Designing a nanobody against a bacterial plasmid stabilization protein

The target is a bacterial protein from a plasmid stabilization system, possibly a single domain of it. The site is a largely helical surface, and the binder is a 119-residue nanobody.

Target sequence: MITVIFHPWAEQELTDAINYYEQQKTGLGLEYLEAVEQVVNCLMYYPEIGAKVRGSIRRLVIPKFPYSLLYRVLEEEIRILAVAHHKRKPFYWSKRK

Starting nanobody: QVKLEESGGGLVQAGRSLRLSCAASEHFLNLFSLGWFRQAPGKERESVAVIYGATGYTSYADSVKGRFTISRDNAKKTLYLQMNSLKPEDTAVYYCAARRSSDSPYGSWGQGTQVTVSS

Modelled complex:
């Protein structure tokens, strides 16, 4: 089982999205978080499931929500670079490490 | 069932700090979420703080935000609750609990550790 680490700006994006959905409807932020949790757990077992979209960076869509995880697979870890809304500027996360 | 064992409780003066520990029998990444709960005499058990297994996201009850911090050490299979600026109303038995999947309730519980905050 591989370790998952969030880039600080990805952590902030996750938090912002949870807060946004909770403001739209009580409990929706929790539904969003649990969807993200399931996707990240899937990555621990299947790190290469997302398609490469730029260099070594891979993308995996979060079901039912217009967000994707952008991540890199390293030897002993998966690094989540962004929790990206699909309408954000393409590749805005591309220089994150 | 994951086995959980709390420690670190005790008697402490208001305004002081205490750190609780919870040793687990499984790696935390195998669990959906872990949390600290508490029950004061004559009251229902309430959620205090939760950490999610894969994302590491944390959430807190409003009554403890800014004072309590949940954290974990995955290598030691240990969950922590740092309790700062303690108040008499924090007096309770504190429980560590684990939830194995998003479709299940918290089903694994420790035996509890008493925290008593004196004025």

The site includes target helix residues L14, T15, I18, L30, L33, E34, V36, E37, Q38, V40, N41 and M44, strand residues V4 and F6, and loop residue M1. Numbering is sequential along each chain and follows no antibody scheme.

All structures and outcomes here come from computation, and none from measurement. Each design is compared with the parent sequence, the best one up to that point. Replacements are always in the nanobody, and target residues are identified as such.

Q: If F32→M in CDR1 and R99→N in CDR3 are adopted, are they worth keeping?

A: No, predicted binding declines sharply. In the parent, F32 rests against target E34 and E37, and R99 forms a salt bridge with target E34. The new design has no reliable pose. It gives up both an aromatic ring and a positive charge, and either loss could be responsible.

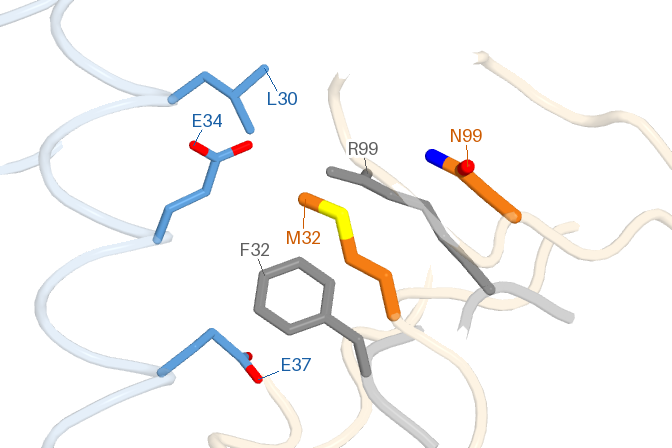
F32→M and R99→N near target L30, E34 and E37, with old side chains in gray, new ones in orange and target residues in blue. Only one of the repeated predictions is pictured each time, with dashes for its possible hydrogen bonds; only those that persist from model to model count as bonds in the text.

Q: Consider G53→S in CDR2. Is it worth making?

A: Probably, yes. A large gain in binding is predicted. G53 only grazes target E37, whereas S53 makes a backbone hydrogen bond to it. Nearby, Y52 gains packing and a hydrogen bond with target E34, and T55 trades target L14 for V40. Serine is less flexible than glycine and may settle the loop into a shape that suits the helix. This design becomes the parent sequence.

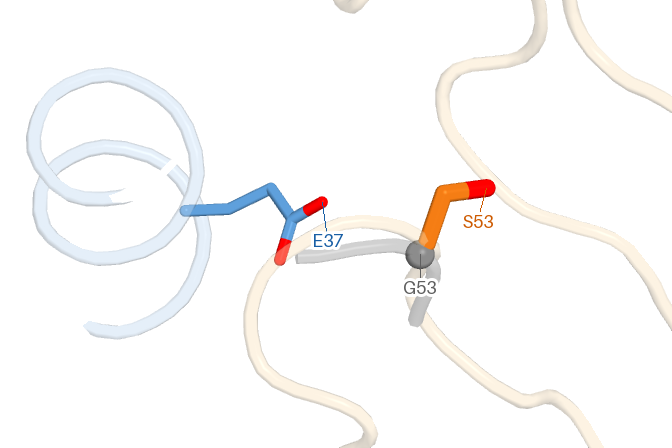
G53→S beside target E37.

Q: Does S102→P in CDR3 reduce binding to the target?

A: No, predicted binding holds about level. Serine hydrogen-bonds to target Q38, while proline packs against it, apparently an even exchange. The parent keeps S102.

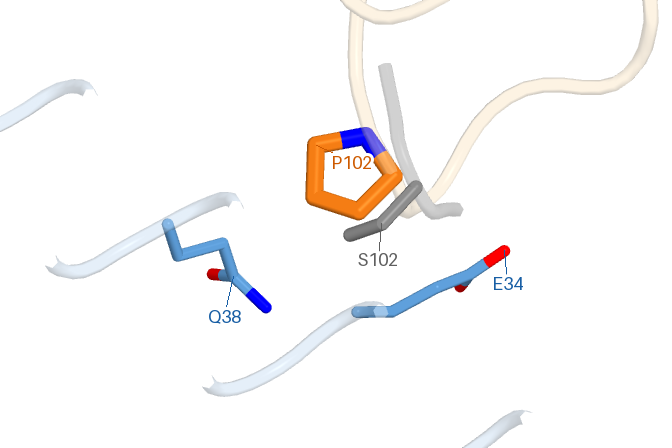
S102→P with target E34 and Q38.

Q: Do L29→F and F32→R in CDR1, with T55→S in CDR2, raise affinity?

A: No, predicted affinity falls a long way. F29 keeps leucine's contact with target M1 but loses M44. R32 replaces the ring's packing with a salt bridge to target E34. S55 retains target F6 and the hydrogen bonds to E37 but, lacking threonine's methyl group, no longer packs against target V36, E37 or V40. Y52 also loses target E34, and S53 its bond to target E37. The new salt bridge apparently cannot offset these combined losses.

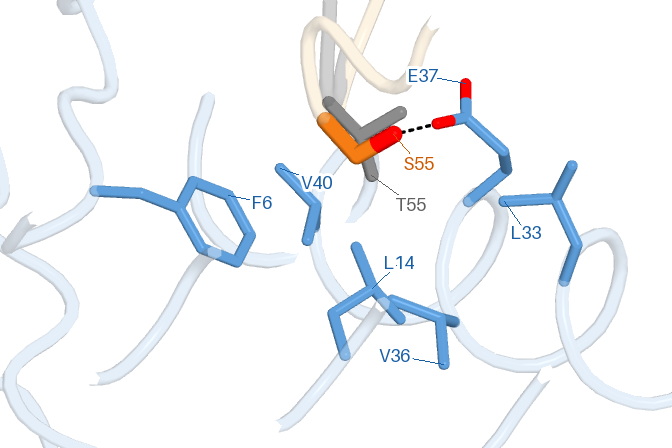
T55→S among target F6, L14, L33, V36, E37 and V40.

Q: True or false: relative to the parent sequence, A54→V in CDR2 favors binding.

A: False; predicted binding is essentially unaffected. Valine keeps alanine's backbone hydrogen bond to target E37 and its packing on V40 and N41, and adds packing on target V4, E37 and M44. However, neighboring T55 loses target V36 and V40, which may cancel the benefit. A54 stays.

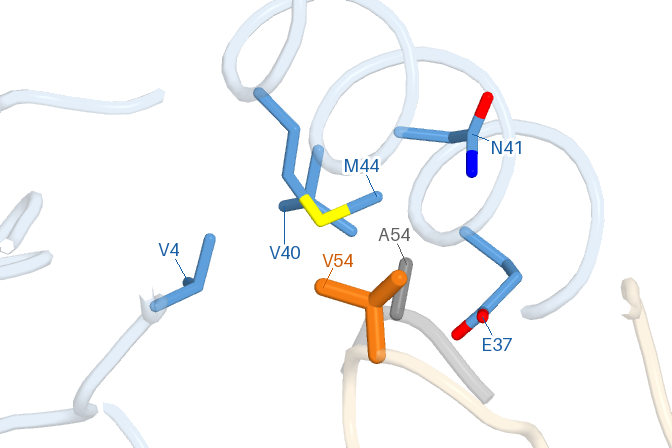
A54→V with target V4, E37, V40, N41 and M44.

Q: If F28→L and N30→R are adopted in CDR1, are they worth keeping?

A: Yes, predicted binding improves. Position 28 has no lasting target contact before or after, and R30 merely brushes target M1, where N30 had no steady partner. These contacts do not explain the gain. Both replacements enter the parent sequence.

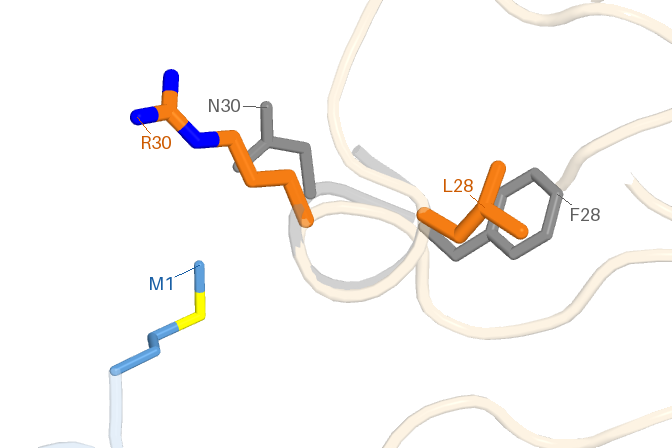
N30→R and F28→L, shown with target M1.

Q: Consider Y57→P in CDR2 with R99→P and S102→P in CDR3. Are they worth making?

A: Probably not; predicted binding falls steeply. In the parent, Y57 covers the hydrophobic target residues L14, I18 and L33, R99 pairs with target E34, and S102 bonds to target Q38. With the prolines, no dependable complex emerges. S102→P alone is tolerated, so suspicion falls on the lost ring, the lost charge or the added backbone constraints.

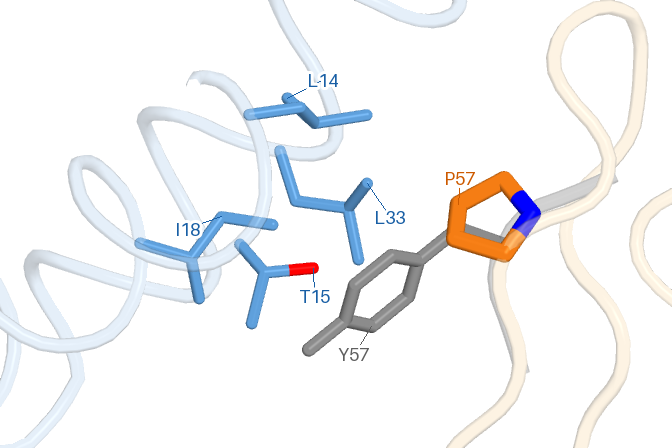
Y57→P, laid onto the parent's pose, with target L14, T15, I18 and L33.

Q: Does combining Y52→L in CDR2 with R99→N and S102→R in CDR3 reduce binding?

A: Yes, predicted binding is greatly reduced. The parent's Y52 lies against target L33, E34 and E37 and hydrogen-bonds to E34, a bond leucine's side chain cannot make. The residues that engage target E34 and Q38 from CDR3 change too, and the design cannot be placed with confidence. An arginine at 102 does not rescue the combination.

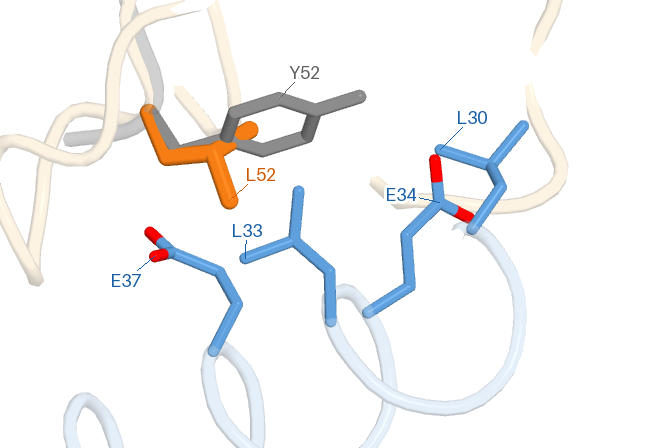
Y52→L, laid onto the parent's pose, with target L30, L33, E34 and E37.

Q: Do S33→A in CDR1, with R100→E and S102→P in CDR3, raise affinity?

A: Yes, predicted affinity improves. Nanobody positions 33 and 100 make no steady target contact in either form, and P102 again exchanges a hydrogen bond for packing on target Q38. Since that proline alone changes little, the gain may involve the other replacements, though the contacts do not show how. All three join the parent sequence.

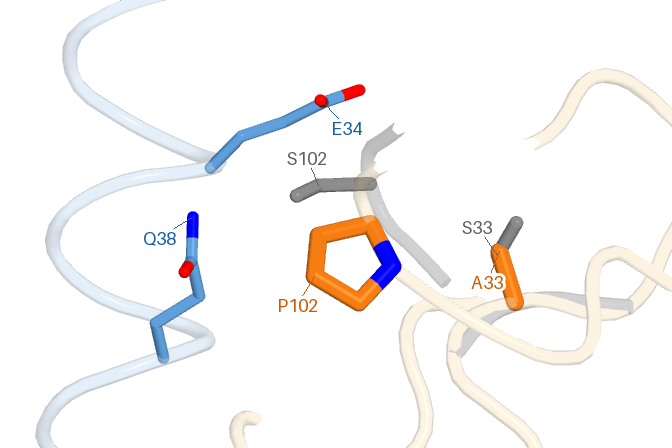
S102→P and S33→A, shown with target E34 and Q38.

Q: True or false: relative to the parent sequence, Y52→R favors binding.

A: False; it is predicted to disfavor binding strongly. Arginine might seem a natural partner for target E34 and E37, yet the design has no reliable pose. Tyrosine's broad ring, lying against target L33 and both glutamates, and its hydrogen bond to E34 probably provide a fit that positive charge cannot replace.

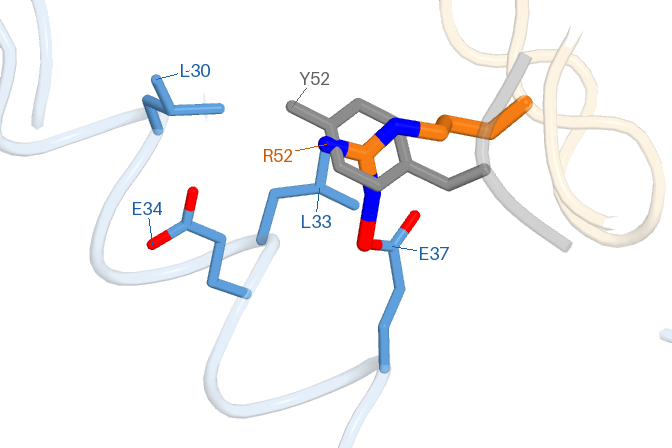
Y52→R with target L30, L33, E34 and E37.

Q: If R99→M is adopted, is it worth keeping?

A: No, predicted binding declines sharply. Methionine is long but uncharged, and the salt bridge to target E34 disappears with no steady contact in its place. Y52 also loses its hold on target E34. New packing of A54 on target E37 and Y57 on target T15 does not compensate, suggesting that R99 supports the wider arrangement around E34.

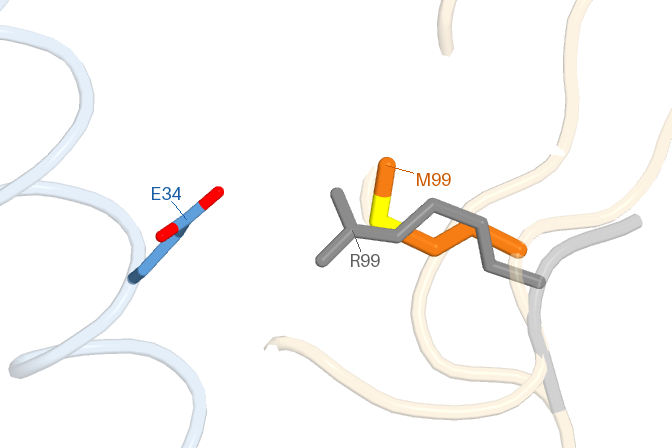
R99→M beside target E34.

Q: Consider A54→S and T55→K in CDR2. Are they worth making?

A: Probably not; a large fall in binding is predicted. In the parent, these small residues hydrogen-bond to target E37 and together pack against target F6, V36, V40 and N41. The new design finds no convincing pose. A long, charged lysine may fit this largely hydrophobic patch poorly, though its effect cannot be separated from the serine's.

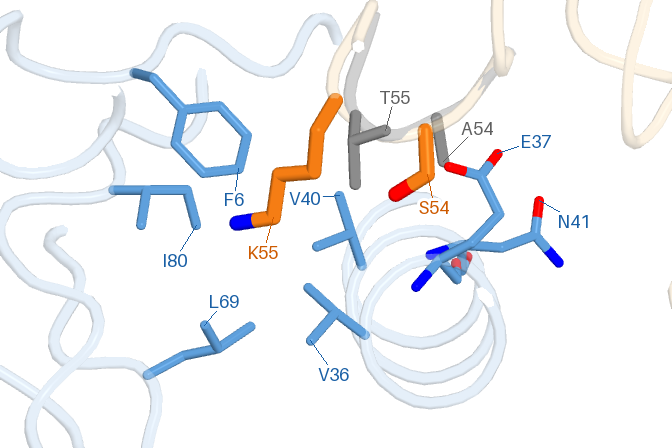
T55→K and A54→S, laid onto the parent's pose, with target F6, V36, E37, V40, N41, L69 and I80.

Q: Does combining L29→S and L34→I in CDR1 with S53→T in CDR2 reduce binding?

A: Yes, predicted binding drops greatly. S29 still touches target M1 but loses leucine's contact with M44. Nanobody position 34 has no steady target contact either way, and T53 preserves the backbone bond to target E37. Y52, however, loses target E34. Lost hydrophobic packing and a shifted CDR2 are both plausible causes.

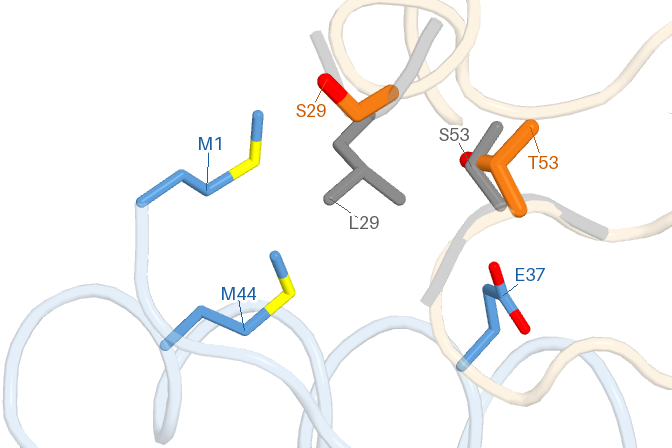
L29→S and S53→T with target M1, E37 and M44.

Q: Is F32→L a gain-of-affinity replacement?

A: No, it greatly reduces predicted affinity. Leucine keeps contact with target E37 but loses E34, and Y52 loses its packing and hydrogen bond there too. A54 gains packing on target E37, which is not enough. Hydrophobicity alone seems insufficient at 32; the flat ring may help hold the residues around target E34 in place.

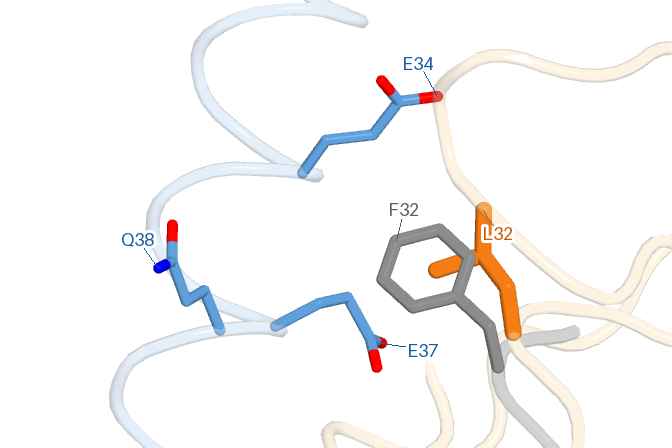
F32→L with target E34, E37 and Q38.

Q: True or false: relative to the parent sequence, T55→G with R99→K favors binding.

A: False; predicted binding is far weaker, and the pose is uncertain. Glycine removes the side chain that packs on target F6, V36 and V40 and hydrogen-bonds to E37. Lysine keeps a positive charge for target E34 but has less reach than arginine. Because they change together, whether lysine alone would serve remains open.

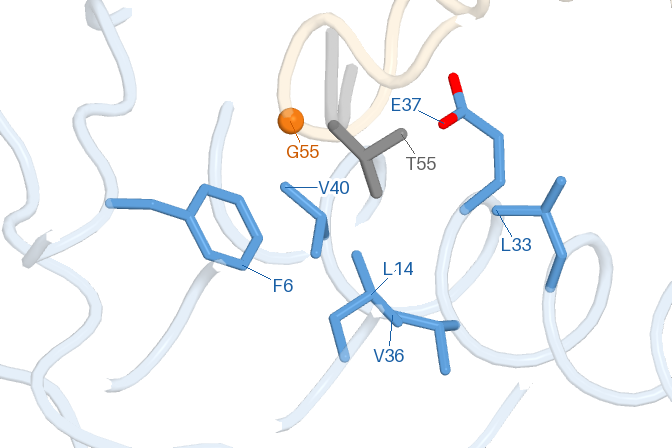
T55→G, laid onto the parent's pose, with target F6, L14, L33, V36, E37 and V40.

Q: If Y52→V is adopted, is it worth keeping?

A: No, predicted binding declines steeply, and no trustworthy pose remains. Valine is probably too short to span target L33, E34 and E37, and it has no hydroxyl for E34. Together with the arginine result, this suggests that the position needs tyrosine's combination of ring and polar tip.

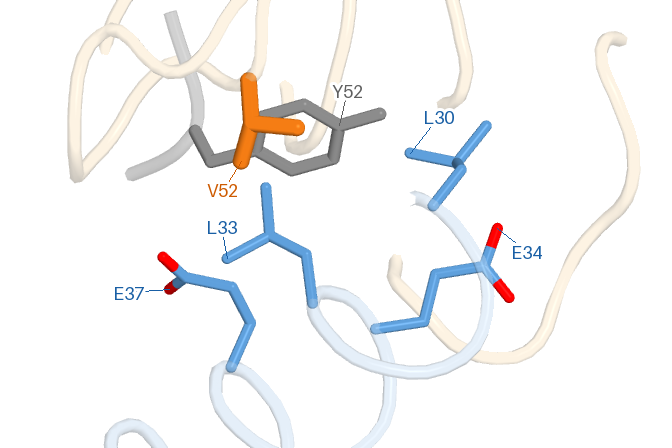
Y52→V with target L30, L33, E34 and E37.

Q: Consider L29→S and A33→S in CDR1 with P102→S in CDR3. Are they worth making?

A: Probably not; binding is predicted to fall. S29 again keeps target M1 and loses M44. Nanobody position 33 still has no steady contact, and S102 trades packing on target Q38 for a hydrogen bond. The lost methionine contact may matter, but this design also undoes part of an earlier favorable combination.

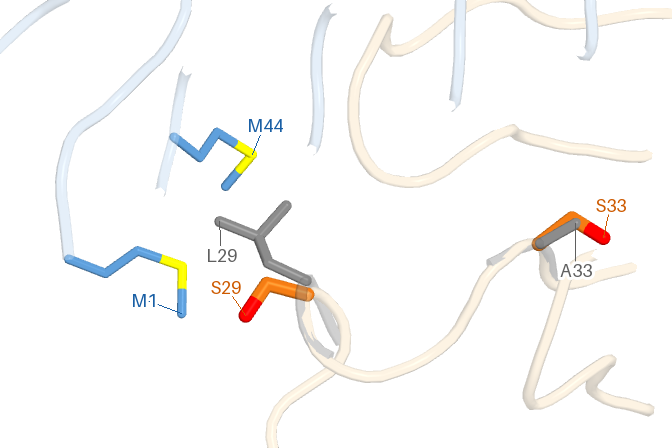
L29→S and A33→S, shown with target M1 and M44.

Q: Does combining L29→F and R30→F in CDR1 with Y57→Q in CDR2 reduce binding?

A: Yes, predicted binding is much reduced. In the parent, L29 meets target M1 and M44, R30 grazes target M1, and Y57 packs on target I18 and L33. The new design cannot be reliably positioned. Polar glutamine may cover that hydrophobic patch poorly, and the added rings may disturb CDR1.

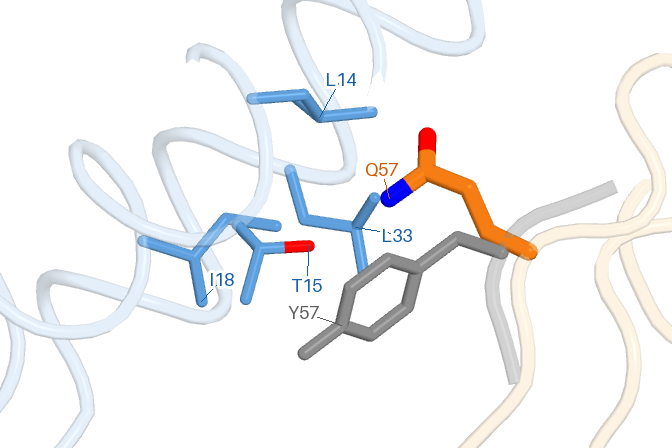
Y57→Q, laid onto the parent's pose, with target L14, T15, I18 and L33.

Q: Do A54→L and P102→S together raise affinity?

A: No, predicted affinity falls substantially. L54 retains alanine's contacts and adds target M44, while S102 both packs on and hydrogen-bonds to target Q38. Elsewhere, R30, Y52 and T55 gain packing on target M1, L30 and L33, respectively. But L29 loses target M44, and T55 loses target V36 and V40. Leucine may crowd its neighbors more than the tolerated valine does, although the serine could contribute.

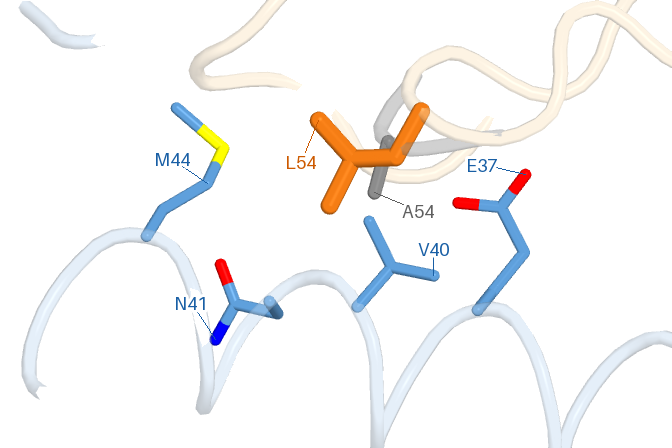
A54→L with target E37, V40, N41 and M44.

The best design overall carries F28→L, N30→R, S33→A, G53→S, R100→E and S102→P. It has a confidently modeled interface and is predicted to bind far better than the starting nanobody.

Final sequence: QVKLEESGGGLVQAGRSLRLSCAASEHLLRLFALGWFRQAPGKERESVAVIYSATGYTSYADSVKGRFTISRDNAKKTLYLQMNSLKPEDTAVYYCAARESPDSPYGSWGQGTQVTVSS

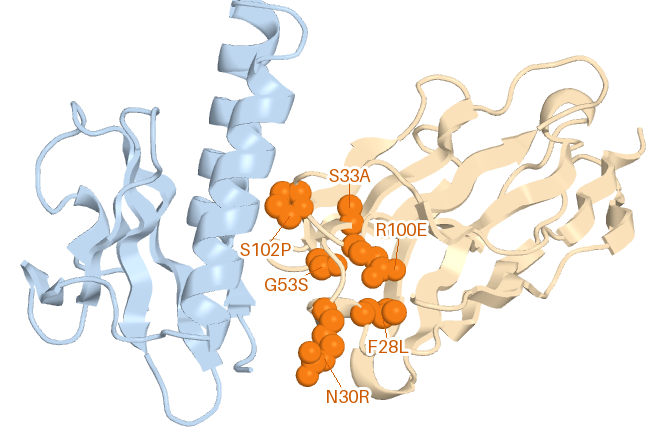
The whole final complex, with the target in pale blue, the nanobody in pale orange and side chains that differ from the start as orange spheres.

The predictions favor a binder built around target E34 and E37. For E34, they favor arginine at 99 for a salt bridge, tyrosine at 52 for packing and a hydrogen bond, and phenylalanine at 32 lying across both glutamates. For E37, they favor a compact CDR2 that offers backbone hydrogen bonds: serine at 53, alanine or valine at 54, and threonine at 55, which also packs against target F6, V36 and V40.

At the edges, the favored design has leucine at 29 against target M1 and M44, and tyrosine at 57 against target I18 and L33, though neither position is tested alone. Serine or proline can serve at 102, facing target Q38. The changes at 28, 30, 33 and 100 are worth retaining in their combinations, even though contacts do not explain them.

The predictions argue against removing the rings at 32 and 52, neutralizing 99, or disrupting the small residues at 53 to 55. They also caution against adding charge or bulk merely to make a new contact, especially where it costs Y52 its hold on target E34.